The starting design is an 88-residue minibinder that rests its fourth and fifth helices against strands and loops of the salt stress-induced protein from rice (Oryza sativa subsp. indica).

Target: TLVKIGLWGGNGGSAQDISVPPKKLLGVTIYSSDAIRSIAFNYIGVDGQEYAIGPWGGGEGTSTEIKLGSSEHIKEISGTHGPVYDLADIVTYLKIVTSANNTYEAGVPNGKEFSIPLQDSGHVVGFFGRSGTLIDAIGIYVHP

Starting design: QNVYEFIEQLPGDLQAAQYEGLEGEEDGAIQRAIEALANSDDPDFRKAAQLFQRQVELQKANGDPFDRTILQQYLTLQLLQIIEKRQQ

Co-folded model of the target and the binder:
């Protein structure tokens, strides 16, 4: 059973989503500054095919690249969203922890916090959200 | 074998939370769901109570009205994780 949780962030930008339900997340690339500027990810769909999604948002900034090992999955995602630059509500910070206890951080904490730790078998397998030149809002796909 | 079969076996306050949601400005339904999980003889439910309560506390610290959609999504996720564990 696939679960969507979200969104965290503002109502700016355009909606972004995926069409083929995700089965396994392979990697995530995030560009950031004082905010999350873009996100891209690749996953294996329920049809067995690989999909490369994004980048959503704009480019530039600091690159954070997550390549998940064959047995490695994301067990926790957290972050903040709020005002940055002249924008009222943008995803400002993301923190991702994997089953191998690798920790990845992007952006700068600012604003309202969110945190979704997953139990035991839970995997983050994909994303949806809103974006323009930055990431306005983010949500996650989870296999419990 | 599915979410609906599992929901039928839940205590009444958790059934109400799943069927009726966590609606309203008041936090009564939220508190009843937490208490039903926390008072369970089942340790998986008590762990879910701790995790759900932390989500509620996080939203309180943010200072906004509760995002009941996210709270409902997270409660459902916790219950689904229990179902998956027991179907192994």
């Amino acid at each position: 059973t696939l679960v969507k949780i979200g969104l965290w962030g503002g109502n700016g930008g355009s909606a972004q989503d995926i069409s083929v339900p995700p089965k396994k997340l392979l990697g995530v690339t995030i560009y950031s500054s004082d905010a999350i500027r873009s996100i891209a990810f690749n996953y294996i769909g329920v049809d067995g095919q690989e999909y490369a999604i994004g980048p959503w948002g704009g480019g530039e900034g600091t690159s954070t690249e997550i390549k998940l090992g064959s047995s490695e999955h994301i067990k926790e995602i957290s972050g903040t969203h709020g005002p940055v630059y002249d924008l009222a509500d943008i995803v400002t910070y993301l923190k991702i922890v994997t089953s191998a206890n690798n920790t990845y951080e992007a952006g700068v904490p600012n604003g309202k916090e969110f945190s979704i730790p997953l139990q035991d078998s839970g995997h983050v397998v994909g994303f949806f959200g809103r974006s323009g030149t930055l990431i306005d809002a983010i949500g996650i796909y989870v296999h419990p | 074998q599915n979410v609906y079969e599992f929901i039928e076996q839940l205590p009444g306050d958790l059934q109400a939370a799943q069927y009726e949601g966590l609606e309203g400005e008041e936090d009564g339904a939220i508190q009843r769901a937490i208490e039903a999980l926390a008072n369970s003889d089942d340790p998986d439910f008590r762990k879910a109570a701790q995790l759900f309560q932390r989500q509620v506390e996080l939203q309180k610290a943010n200072g906004d009205p509760f995002d009941r959609t996210i709270l409902q999504q997270y409660l459902t996720l916790q219950l689904l994780q229990i179902i998956e564990k027991r179907q192994q």

Helix 4 runs along the target from Lys112 to Gln119, while helix 5 covers the target's Ile5, Val142 and Pro144. Every structure here is a computed model, and every binding outcome is a prediction drawn from those models, not a measurement.

Problem: The binder's Leu58, on helix 4, lies against target Glu113, Phe114 and Ser115. What's your call on Leu58→Arg: keep, cut, or indifferent?

Solution: Cut; predicted binding worsens slightly. Arginine still meets Phe114 and Ser115 but loses Glu113, so its charge apparently goes unrewarded.

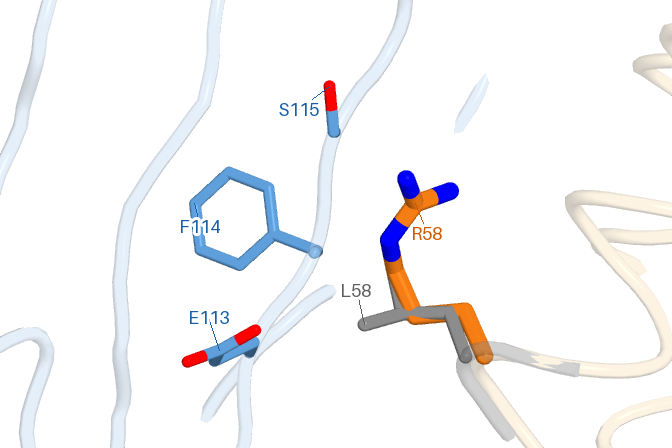
Leu58→Arg beside target Glu113, Phe114 and Ser115, with the old side chain gray, the new one orange and target residues blue. Throughout, dashed lines are the polar contacts of just the one model drawn; only those that persist from model to model count as bonds in the text.

Problem: Three helix 5 residues without steady target contact change together: Thr69→Glu, Ile83→Arg and Arg86→His. Would this variant bind more weakly or more strongly than the start?

Solution: Probably neither; the predictions are roughly equal, so the start stays. Arg83 only grazes target Thr1, and the other two remain unengaged.

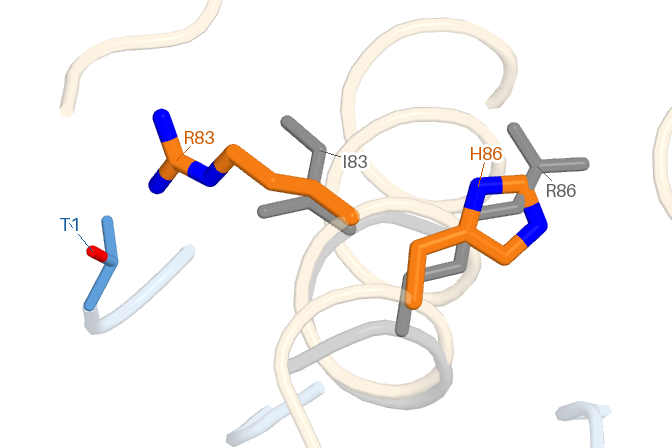
Ile83→Arg and Arg86→His, with target Thr1.

Problem: Leu58→Lys replaces the leucine touching target Glu113, Phe114 and Ser115. Is it an upgrade?

Solution: No, it's a predicted downgrade. Lysine forms a salt bridge with Glu113 but leaves the other two. An exposed charge pair may be a poor trade for nonpolar packing.

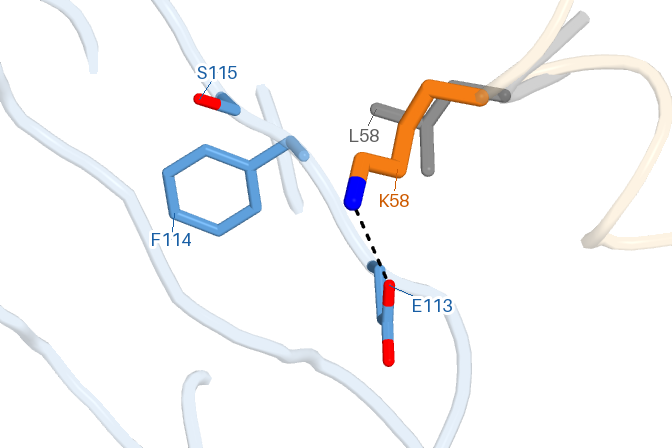
Leu58→Lys beside target Glu113, Phe114 and Ser115.

Problem: On helix 5, Leu77 nestles against target Ile5, Val142 and Pro144. Leu77→Ile: keep, cut, or indifferent?

Solution: Keep; modeled binding improves slightly, making this the best design so far. Isoleucine trades Pro144 for target Val3, and the binder's Tyr74 gains contact with Ile5. Branching nearer the backbone may fit this hydrophobic strand surface better.

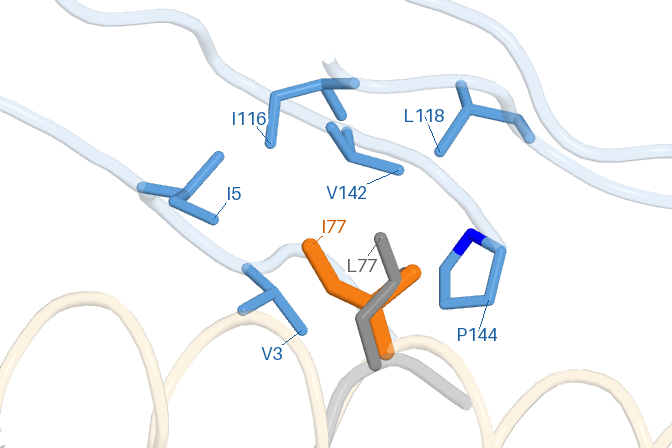
Leu77→Ile among target Val3, Ile5, Val142 and Pro144.

Problem: Glu25 sits in a binder loop with no lasting target contact. Would Glu25→Lys weaken or strengthen binding?

Solution: Probably neither; computed binding is about equal, and the mutation is dropped. Lysine is likely too distant for the charge reversal to matter.

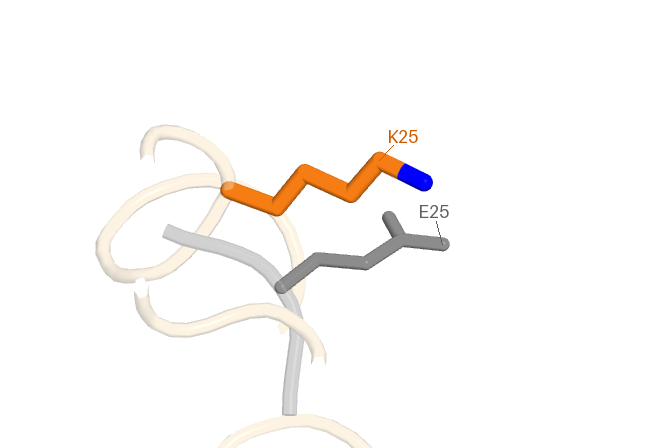
Glu25→Lys, with no target residue close enough to draw.

Problem: Tyr19, on helix 2, is off the interface; Leu58 touches target Glu113 through Ser115; and Gln81, on helix 5, meets target Gln119 and Pro144, hydrogen-bonding to the Gln119 backbone. Is combining Tyr19→Arg, Leu58→Ile and Gln81→Asn an upgrade?

Solution: Yes, a slight predicted upgrade, and all three carry forward. Arg19 stays unengaged, Ile58 touches only Glu113, and Asn81 preserves glutamine's contacts with a shorter side chain. The binder's Glu84 also gains a hydrogen bond to the backbone of target Thr1. This variant alone cannot assign the credit.

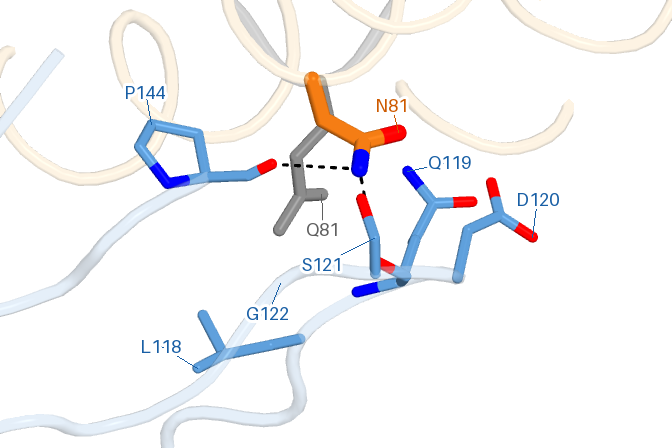
Gln81→Asn beside target Gln119, Asp120 and Pro144.

Problem: Gln73, on helix 5, touches target Ile5 and hydrogen-bonds to the Gly6 backbone. Your call on Gln73→Leu: keep, cut, or indifferent?

Solution: Indifferent; predicted binding is flat, so glutamine stays. Leucine loses the hydrogen bond but retains Ile5, where nonpolar contact may compensate.

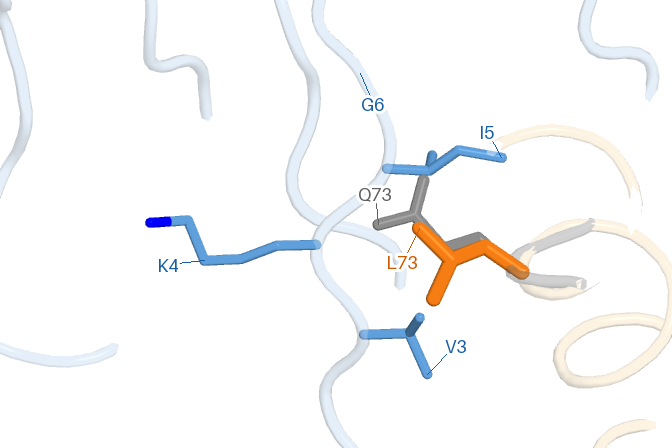
Gln73→Leu beside target Val3 through Gly6.

Problem: The binder's Ile58 contacts only target Glu113. Would reverting it, Ile58→Leu, weaken or strengthen binding?

Solution: Probably neither; the models come out level, and isoleucine stays. Leucine regains target Phe114 and Ser115, suggesting that either nonpolar shape serves.

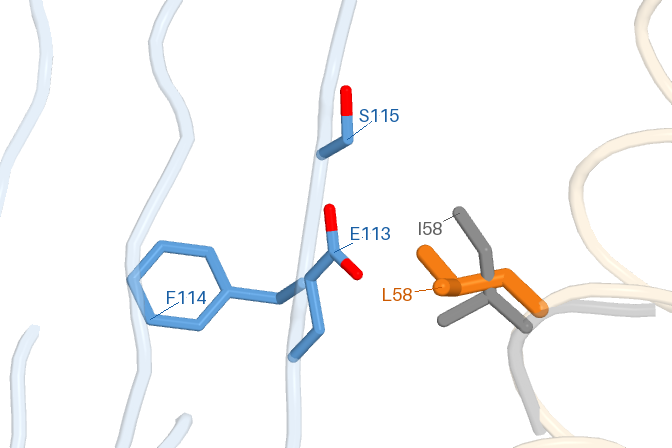
Ile58→Leu beside target Glu113, Phe114 and Ser115.

Problem: Asn62, on helix 4, leans on target Lys112 and hydrogen-bonds to the Glu113 backbone. Is Asn62→Gly an upgrade?

Solution: No, it's a large predicted downgrade. Both contacts vanish, as does the salt bridge from binder Asp64 to Lys112. Asparagine likely anchors this end of the interface, and flexible glycine may also loosen the helix.

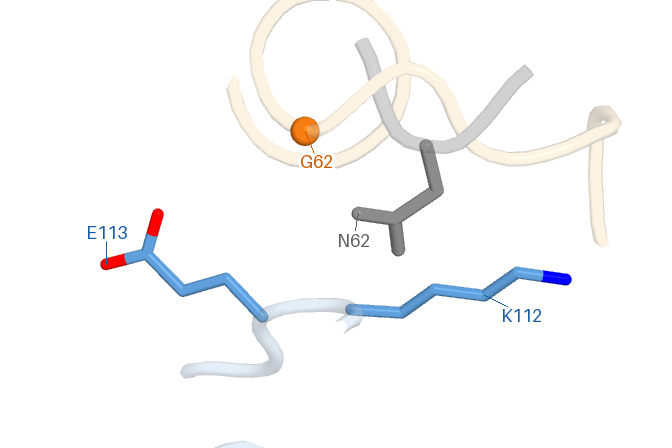
Asn62→Gly beside target Lys112 and Glu113.

Problem: The binder's Ile58 touches target Glu113; Ile77 touches target Val3, Ile5 and Val142; and Asn81 touches target Gln119 and Pro144. Ile58→Leu, Ile77→Leu and Asn81→Gln together: keep, cut, or indifferent?

Solution: Cut; computed binding worsens sharply. Both leucines reach more target residues, but Gln81 lacks the backbone hydrogen bond to Gln119, and the binder's Ile70 and Tyr74 lose target Ile5. Since Ile58→Leu alone is neutral, a poorer seating of helix 5 is a plausible cause.

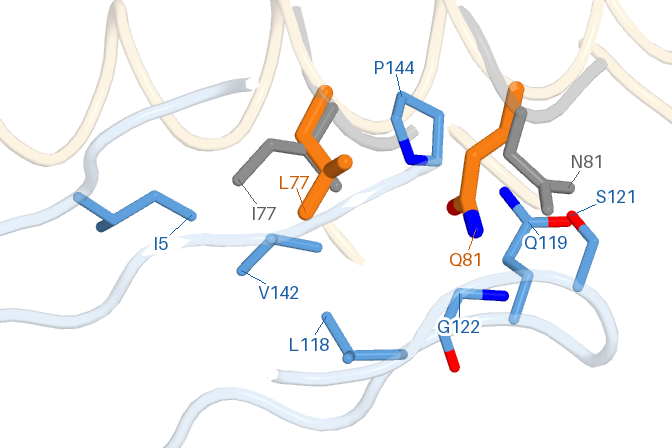
Ile77→Leu and Asn81→Gln near target Ile5, Gln119, Val142 and Pro144.

Problem: Lys47, on helix 4, just brushes target Gln119. Would the Lys47→Gln variant bind more weakly or more strongly than the best design so far?

Solution: Probably neither; predictions are roughly equal, and lysine stays. Glutamine hydrogen-bonds to Gln119, but that may merely replace bonds to water.

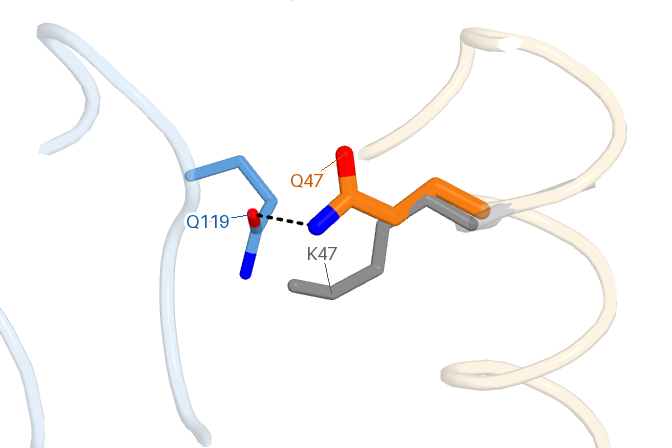
Lys47→Gln beside target Gln119.

Problem: One helical turn along, the binder's Leu51 rests on target Gln119. Is Leu51→His an upgrade?

Solution: No, it's a predicted sideways move and is not kept. Histidine rests on Gln119 too, so this spot seems to tolerate some polarity.

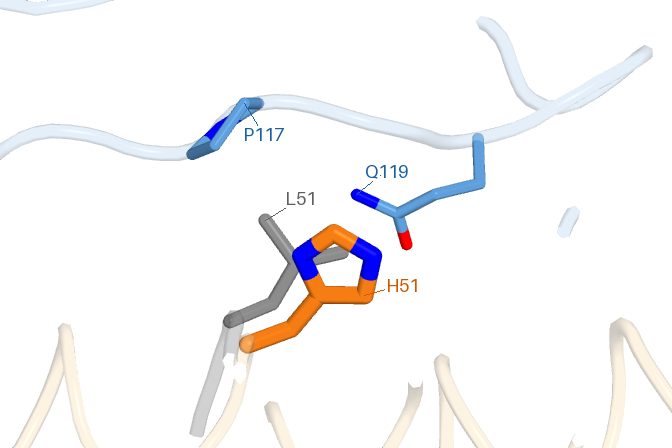
Leu51→His near target Pro117 and Gln119.

Problem: The binder's Asn81 touches target Gln119 and Pro144 and hydrogen-bonds to the Gln119 backbone. Asn81→Gln on its own: keep, cut, or indifferent?

Solution: Cut; modeled binding worsens. Glutamine keeps those contacts, but binder Glu84 loses its hydrogen bonds to target Thr1, and binder Lys85 its salt bridge to target Asp120. The extra methylene may nudge the helix end away.

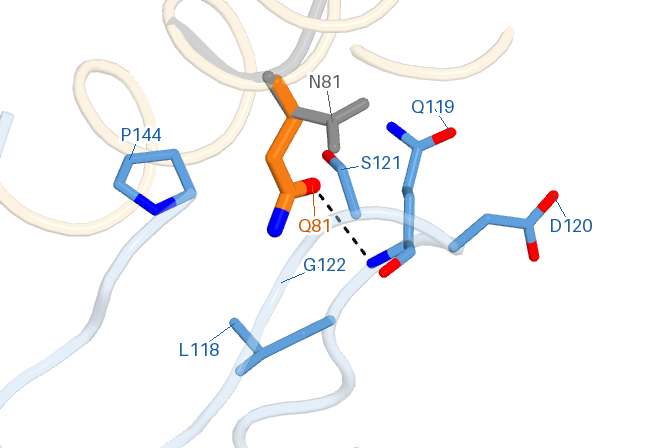
Asn81→Gln beside target Gln119, Asp120 and Pro144.

Problem: Arg32, on helix 3, has no steady target contact. Tyr74, on helix 5, lies against target Ile5, Ile116 and Pro117, hydrogen-bonding to the Pro117 backbone, while Asn81 holds target Gln119 and Pro144. Would Arg32→Lys, Tyr74→Phe and Asn81→Gln together weaken or strengthen binding?

Solution: Probably neither; predicted binding is about equal, and none is kept. Lys32 stays unengaged, Phe74 keeps the packing without the hydrogen bond, and Gln81 keeps asparagine's contacts. The links to target Thr1 and Asp120 from helix 5 disappear again. Something seems to offset glutamine's cost, but the contacts don't establish what.

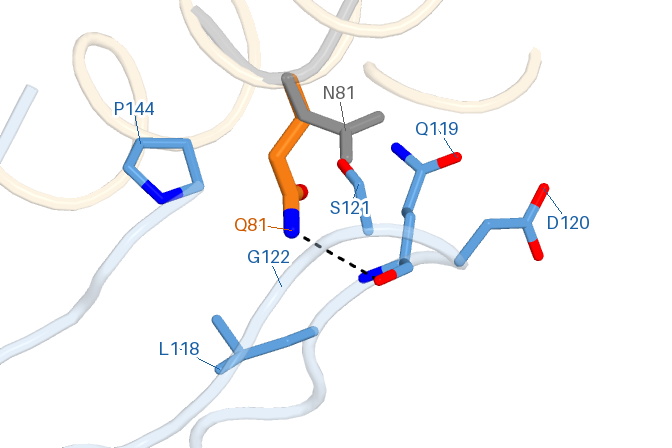
Asn81→Gln in the combined variant, near target Gln119, Asp120 and Pro144.

Problem: Gln78, on helix 5, only skims target Pro117, Leu118 and Gln119. Is Gln78→Val an upgrade?

Solution: Yes, it's a predicted upgrade, and it is kept. Valine makes no steady target contact, so contacts don't explain the gain. Perhaps it helps to remove a flexible polar group that lacks a good partner.

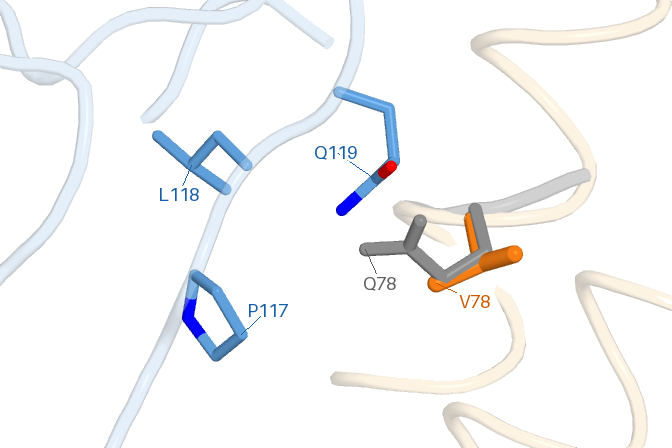
Gln78→Val near target Pro117, Leu118 and Gln119.

That variant is the best overall, carrying Tyr19→Arg, Leu58→Ile, Leu77→Ile, Gln78→Val and Gln81→Asn. It is predicted to bind far better than the start, with a confidently modeled interface.

Final design: QNVYEFIEQLPGDLQAAQREGLEGEEDGAIQRAIEALANSDDPDFRKAAQLFQRQVEIQKANGDPFDRTILQQYLTIVLLNIIEKRQQ

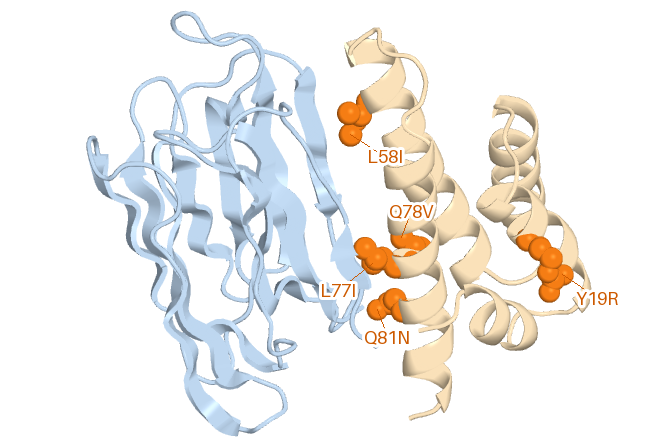
The final complex, with the target pale blue, the binder pale orange and side chains that differ from the start as orange spheres.

So what does this target want? The predictions favor a hydrophobic center with polar anchors on either side. On helix 5, that means Ile77 over target Val3, Ile5 and Val142, supported by Ile70 and an aromatic ring at 74. At one end, binder Asn62 bonds to the target's Glu113 backbone and Asp64 pairs with target Lys112. At the other, short Asn81 bonds to the target's Gln119 backbone, while Glu84 and Lys85 reach target Thr1 and Asp120.

The models also prefer leucine or isoleucine at binder position 58 and valine over glutamine at 78, while tolerating the swaps tried at 47, 51 and 73. They argue against a positive charge at 58, glycine at 62 and, in most settings tried, the longer glutamine at 81. An added contact alone is no promise of better predicted binding.